User: Which surface of the target, sorting nexin-3 from Protostomia, does this minibinder cover?

Target: MTTPTATARISSKKQTLEDAYSPPANFLEIDVSDPQTHGVAKKRYTDYEVRMKTNLPVFKLKESGVRRRYSDFEWLRNELERDSKIVVPPLPGKAFKRQLPFRGDDGIFEDEFIEDRRKGLEQFVNKVAGHPLAQNEKCLHMFLQEPVIDKNYVPGKIRTT

Starting binder: QSRRVRIIFWNPKGRQYTVYLLLDENDKVERVESFEGFTVPKGVSKEEAIEILAKQIKELYKQ

Expert: It covers an exposed strand edge from Asn26 to Glu29, the loop leading into it, and a helix bearing Asn126 and Gly130. The binder's first strand pairs with that edge, while its helix lies over target Ala25 and Phe27. All structures here are computed models of the complex, and the binding outcomes are predictions from them, not measurements.

User: Starting with that binder as the running best, what do Ile7Leu, Phe9Met and Tyr17Phe do?

Expert: Ile7 touches target Phe27 and Glu29, Phe9 touches Phe27, and Tyr17 has no steady contact. The variant is a predicted loss, with no reliable placement on the target. Reshaping two side chains around Phe27 may spoil the fit.

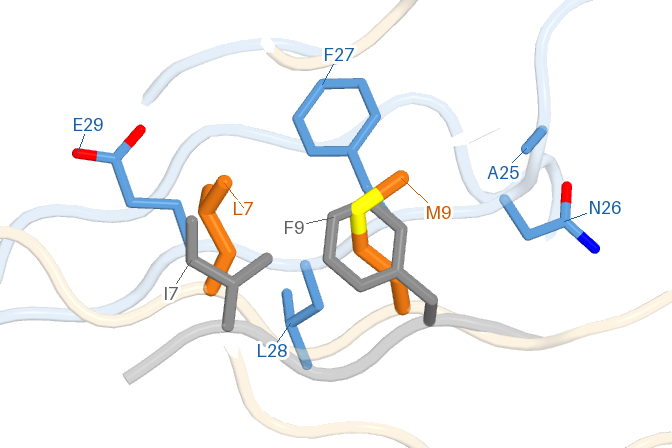
Ile7Leu and Phe9Met near target Phe27 and Glu29, with old side chains gray, new ones orange and target residues blue. These views use one predicted model apiece and draw its polar contacts as dashes; only those that persist from model to model count as bonds in the text.

User: What about Ile8Leu with Phe35Pro?

Expert: Ile8 hydrogen-bonds to target Leu28, backbone to backbone, while Phe35 sits in a loop without steady contact. A gain is predicted, making this the running best. Leu8 keeps the bond and adds packing against Leu28, which plausibly helps, though Pro35 could contribute indirectly.

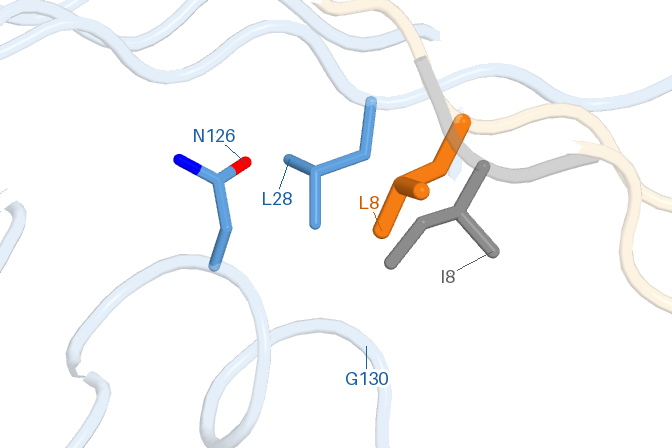
Ile8Leu beside target Leu28, Asn126 and Gly130.

User: And Ile7Leu, Leu8Phe and Pro35Ile?

Expert: Ile7 rests on target Phe27 and Glu29, Leu8 on Leu28, and Pro35 has no lasting partner. The predicted loss is large, and the binding position becomes uncertain. Phenylalanine may crowd the strand pairing, but Ile7Leu also appears in the earlier losing variant.

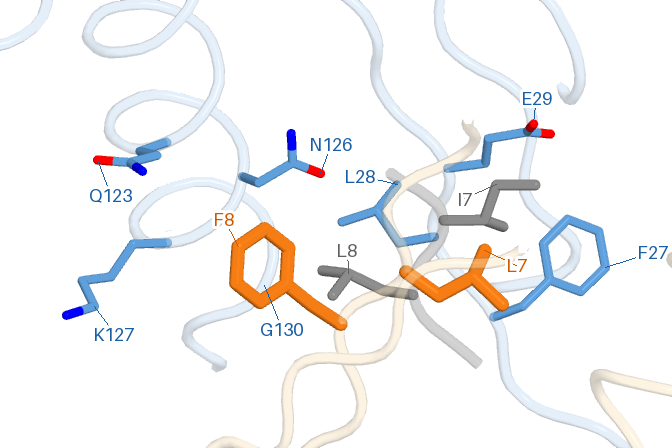
Leu8Phe and Ile7Leu near target Phe27, Leu28 and Asn126.

User: How do Leu8Val and Tyr61Ser fare?

Expert: Leu8 bonds to and packs against target Leu28; Tyr61, on the binder helix, makes no steady contact. They give a predicted loss. Val8 keeps the backbone bond but not the packing, and binder Gln16 loses its hydrogen bond to target Gly130. Valine, like isoleucine, branches close to the backbone and may lack leucine's reach.

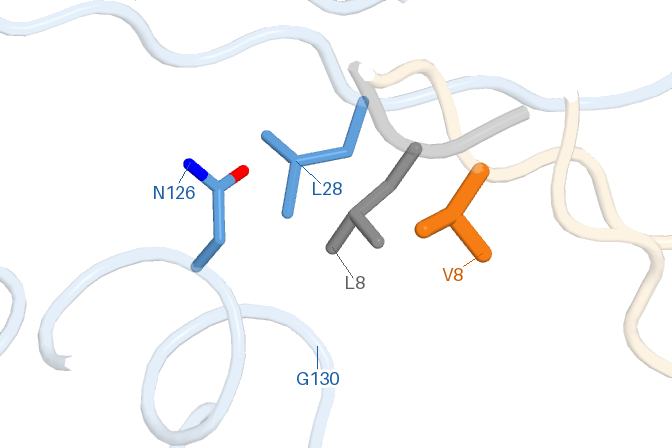
Leu8Val beside target Leu28, Asn126 and Gly130.

User: What happens with Trp10Arg, Gln16Pro and Ala54Lys?

Expert: Trp10 pairs with target Asn26 through the backbone and contacts Asn26, Phe27, Leu28, Leu56 and Gly130. Gln16 bonds to Gly130's backbone, and Ala54 touches target Ala25. A large loss is predicted, with no dependable pose. Charges on a mostly nonpolar surface and a proline in the binder's second strand could each be responsible.

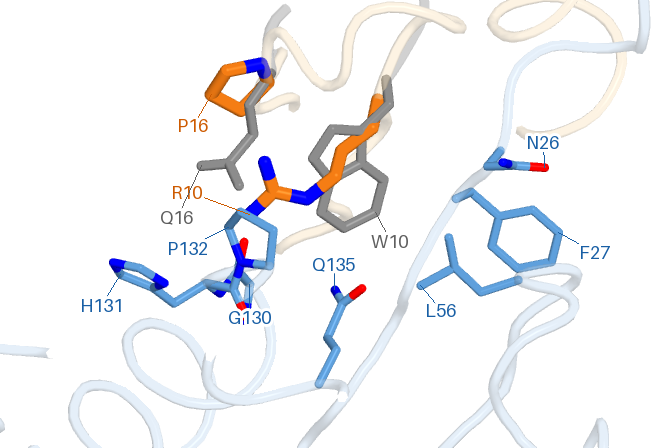
Trp10Arg and Gln16Pro laid onto the earlier pose, near target Asn26, Leu56 and Gly130.

User: What about Glu47Tyr and Lys58Tyr?

Expert: Glu47 forms a salt bridge with target Lys53. Lys58 bonds to target Ser22's backbone and touches Ser22 and Pro24. This pair is a predicted loss. Tyr47 packs against Lys53 and Tyr58 against Ser22, Pro23 and Pro24, probably poor replacements for the polar bonds. Binder Lys46 gains a salt bridge to target Asp31 but approaches the like-charged Arg51.

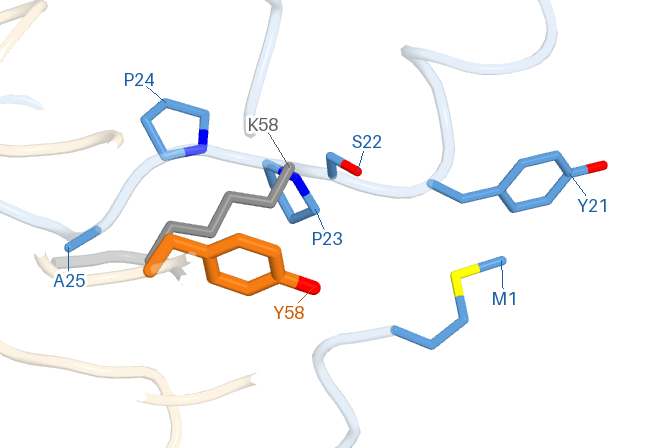
Lys58Tyr beside target Ser22, Pro23 and Pro24.

User: And Ala54Leu alone?

Expert: Ala54, on the binder helix, touches only target Ala25. The mutation brings a large predicted gain and becomes the running best. Leu54 reaches Ala25, Asn26 and Phe27, apparently filling space that alanine leaves empty. Binder Pro12 also meets target Pro23, although Lys58 gives up its hydrogen bond to Ser22.

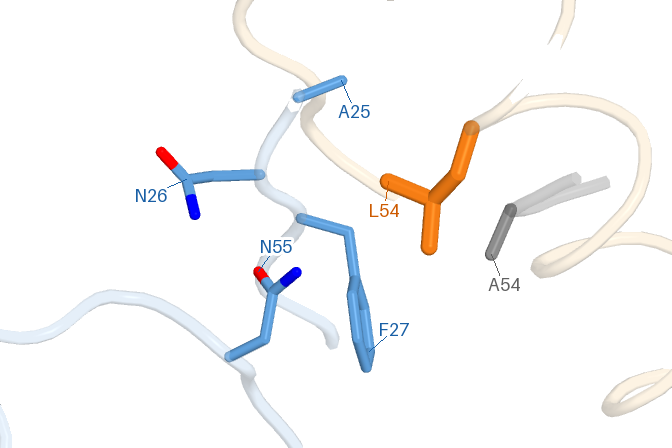
Ala54Leu beside target Ala25, Asn26 and Phe27.

User: What does Arg6Leu do?

Expert: Arg6, on the first strand, lies against target Asn126. The result is a large predicted loss. The binder adopts a different pose, with Leu6 on target Phe27 and Glu29. The added hydrophobic side chain may encourage a competing, poorer arrangement.

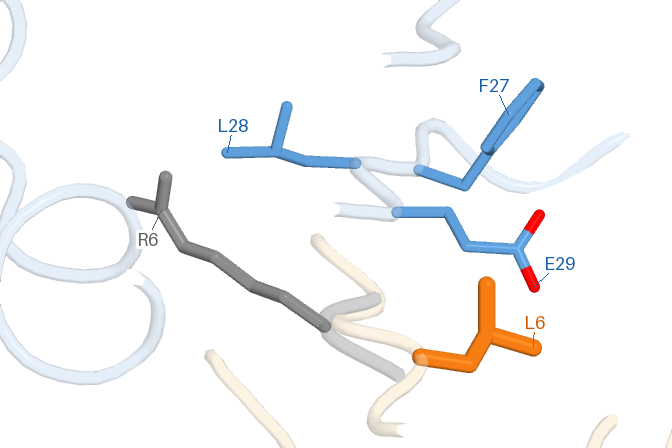
Arg6Leu near target Phe27, Leu28 and Glu29, with the old binder laid onto the new pose.

User: How about Asp24Glu, Lys46Ser and Ile50Gly?

Expert: Asp24 has no steady contact, Lys46 forms a salt bridge with target Glu29, and Ile50 packs against target Phe27. The predictions show a large loss and no settled placement. Removing a charge pair and hydrophobic packing could explain it, and glycine may also loosen the helix.

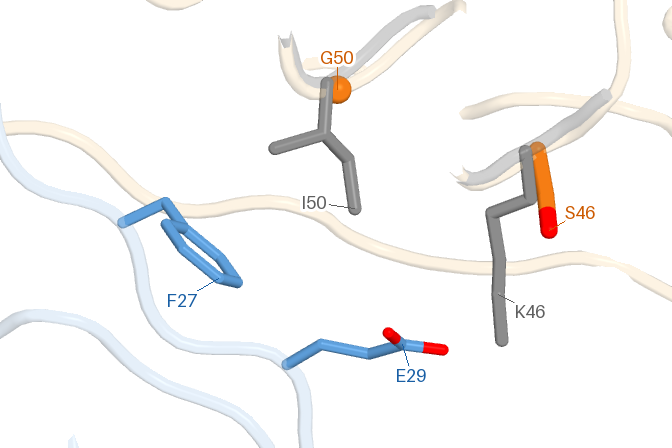
Ile50Gly and Lys46Ser laid onto the earlier pose, near target Phe27 and Glu29.

User: What comes of Val44Ala, Ile52Met and Leu54Ile?

Expert: Of these, only Leu54 steadily touches the target, at Ala25, Asn26 and Phe27. Together they produce a large predicted loss. Ile54 merely grazes target Ala25, Phe27 and Asn55, suggesting that shape matters as well as hydrophobicity. The other mutations make no steady contact but might disturb the fold.

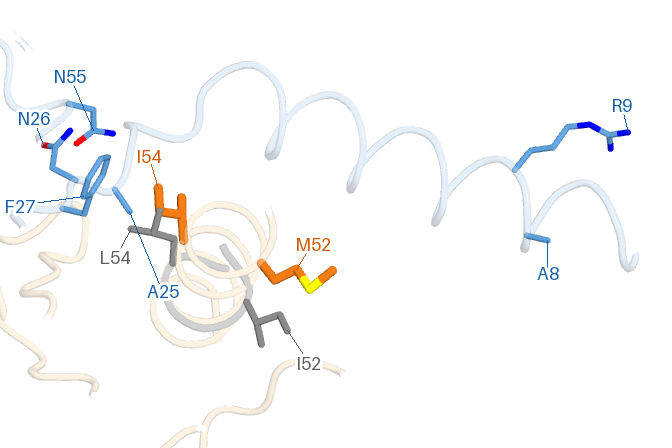
Leu54Ile and Ile52Met, with target Ala25, Phe27 and Asn55.

User: And Arg6Leu combined with Asn11Asp and Glu47Asp?

Expert: Arg6 touches target Asn126, Asn11 has no steady partner, and Glu47 now only brushes target Lys53. This is a predicted gain, and all three carry into the running best. Leu6 stays on Asn126, Asp11 makes no steady contact, and Asp47 forms a salt bridge with Lys53. That bridge may help hold the pose, but the contacts don't establish why Leu6 is tolerated here and not alone.

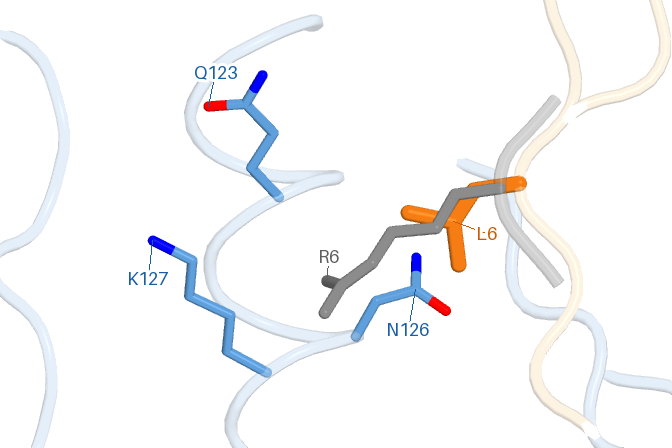
Arg6Leu beside target Gln123, Asn126 and Lys127.

User: What about Ile7Asn with Trp10Leu?

Expert: Ile7 contacts target Phe27 and Glu29, while Trp10 spans the strand edge, Leu56 and Gly130. A large predicted loss follows. The pose shifts: Asn7 takes over Leu8's backbone pairing with target Leu28 and bonds to Asn126, while Leu10 touches only target Pro23. The strand seems to slip out of register without those two original side chains.

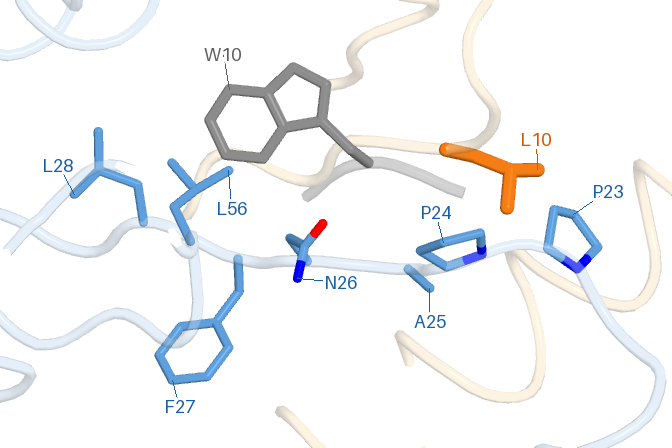
Trp10Leu with target Pro23, Asn26, Phe27 and Leu56.

User: How do Ile7Glu, Ile50Val and Leu54Met compare?

Expert: All three original residues pack against target Phe27, with Ile7 also on Glu29 and Leu54 on Ala25 and Asn26. The variant suffers a large predicted loss and cannot be placed with confidence. Glu29 may repel the new glutamate, while the other mutations could loosen the packing around Phe27.

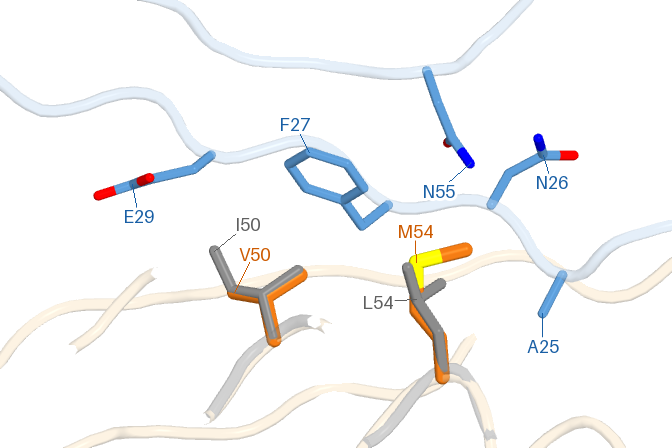
Leu54Met and Ile50Val laid onto the earlier pose, near target Ala25 and Phe27.

User: And Phe9Asn, Asp47Tyr and Ile50Phe?

Expert: Phe9 and Ile50 flank target Phe27, and Asp47 pairs with target Lys53. The prediction is a large loss, with no trustworthy pose. Asparagine offers less nonpolar surface, tyrosine cannot form the salt bridge, and phenylalanine may be too bulky, but their effects can't be separated.

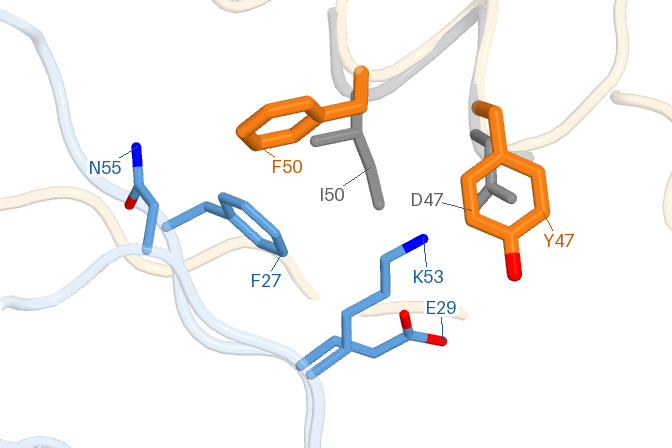
Ile50Phe and Asp47Tyr laid onto the earlier pose, near target Phe27 and Lys53.

User: What do Leu6Arg and Leu54Ala do?

Expert: Leu6 sits on target Asn126, and Leu54 on Ala25, Asn26 and Phe27. Restoring the starting residues causes a large predicted loss. Arg6 still touches Asn126, but Ala54 reaches only Ala25, and binder Tyr61 loses a contact with target Pro23. Position 54 is the likelier cause, given the effect of Ala54Leu alone.

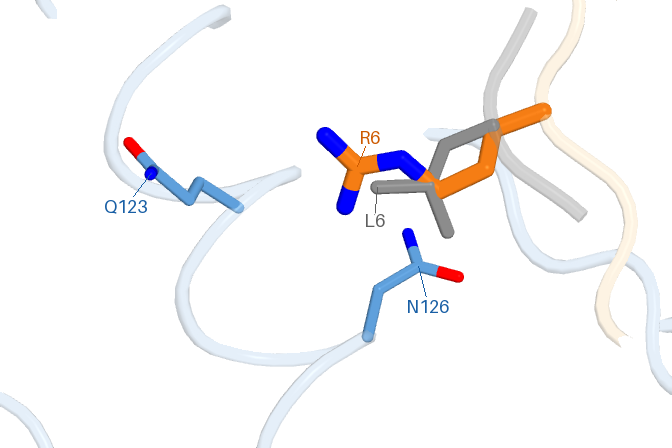
Leu6Arg beside target Gln123 and Asn126.

User: What about Leu6Gln, Lys58Glu and Tyr61Asn?

Expert: These residues touch target Asn126, Ser22 and Pro23, respectively. Predicted binding is essentially unchanged, so the running best stays. Gln6 keeps the Asn126 contact, Asn61 has no steady partner, and Glu58 packs against target Pro24 and Ala25 and bonds to Ala25's backbone. These positions may be tolerant, or the changes may offset one another.

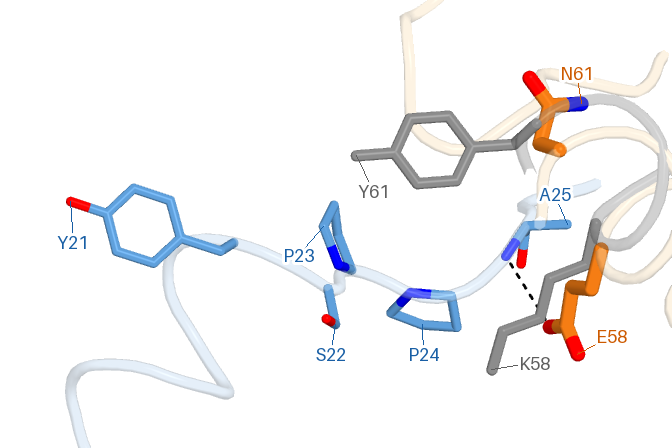
Lys58Glu and Tyr61Asn near target Ser22, Pro23, Pro24 and Ala25.

User: Which design is best overall?

Expert: The one carrying Arg6Leu, Ile8Leu, Asn11Asp, Phe35Pro, Glu47Asp and Ala54Leu. It has a confidently modeled interface and shows a large predicted gain over the start.

Its sequence: QSRRVLILFWDPKGRQYTVYLLLDENDKVERVESPEGFTVPKGVSKDEAIEILLKQIKELYKQ

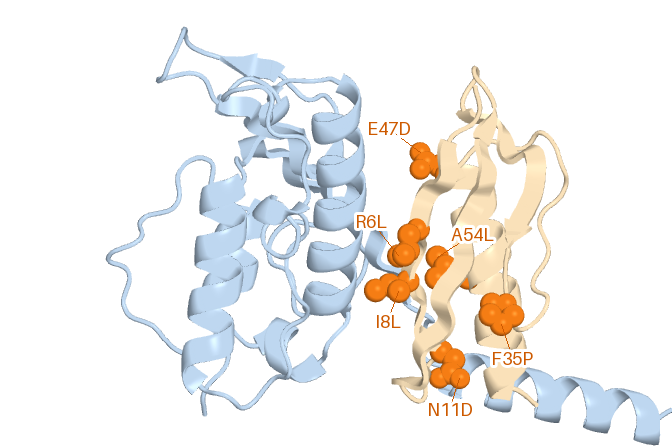
The whole final complex, with the target pale blue, the binder pale orange and side chains that differ from the start as orange spheres.

User: So what does this target want from a binder?

Expert: The predictions favor a strand paired with target Asn26 and Leu28, with leucine at binder position 8 and a broad tryptophan at 10 reaching target Leu56 and Gly130. They also favor a fitted hydrophobic cluster around target Phe27, made of binder Ile7, Phe9, Ile50 and Leu54. Leucine at 54 has the clearest support, since it gives a large predicted gain on its own.

At the rim, the favored design pairs binder Lys46 with target Glu29, Asp47 with target Lys53, and Lys62 with target Asp19, while binder Gln16 bonds to target Gly130. Binder positions 58 and 61 appear more flexible, and position 6 depends on context.

The predictions argue against shrinking Trp10, putting polar or charged residues in the cluster, or trading salt bridges for aromatic rings. Even similar hydrophobic replacements in the cluster accompany predicted losses, although those come from combined mutations, so individual blame remains uncertain.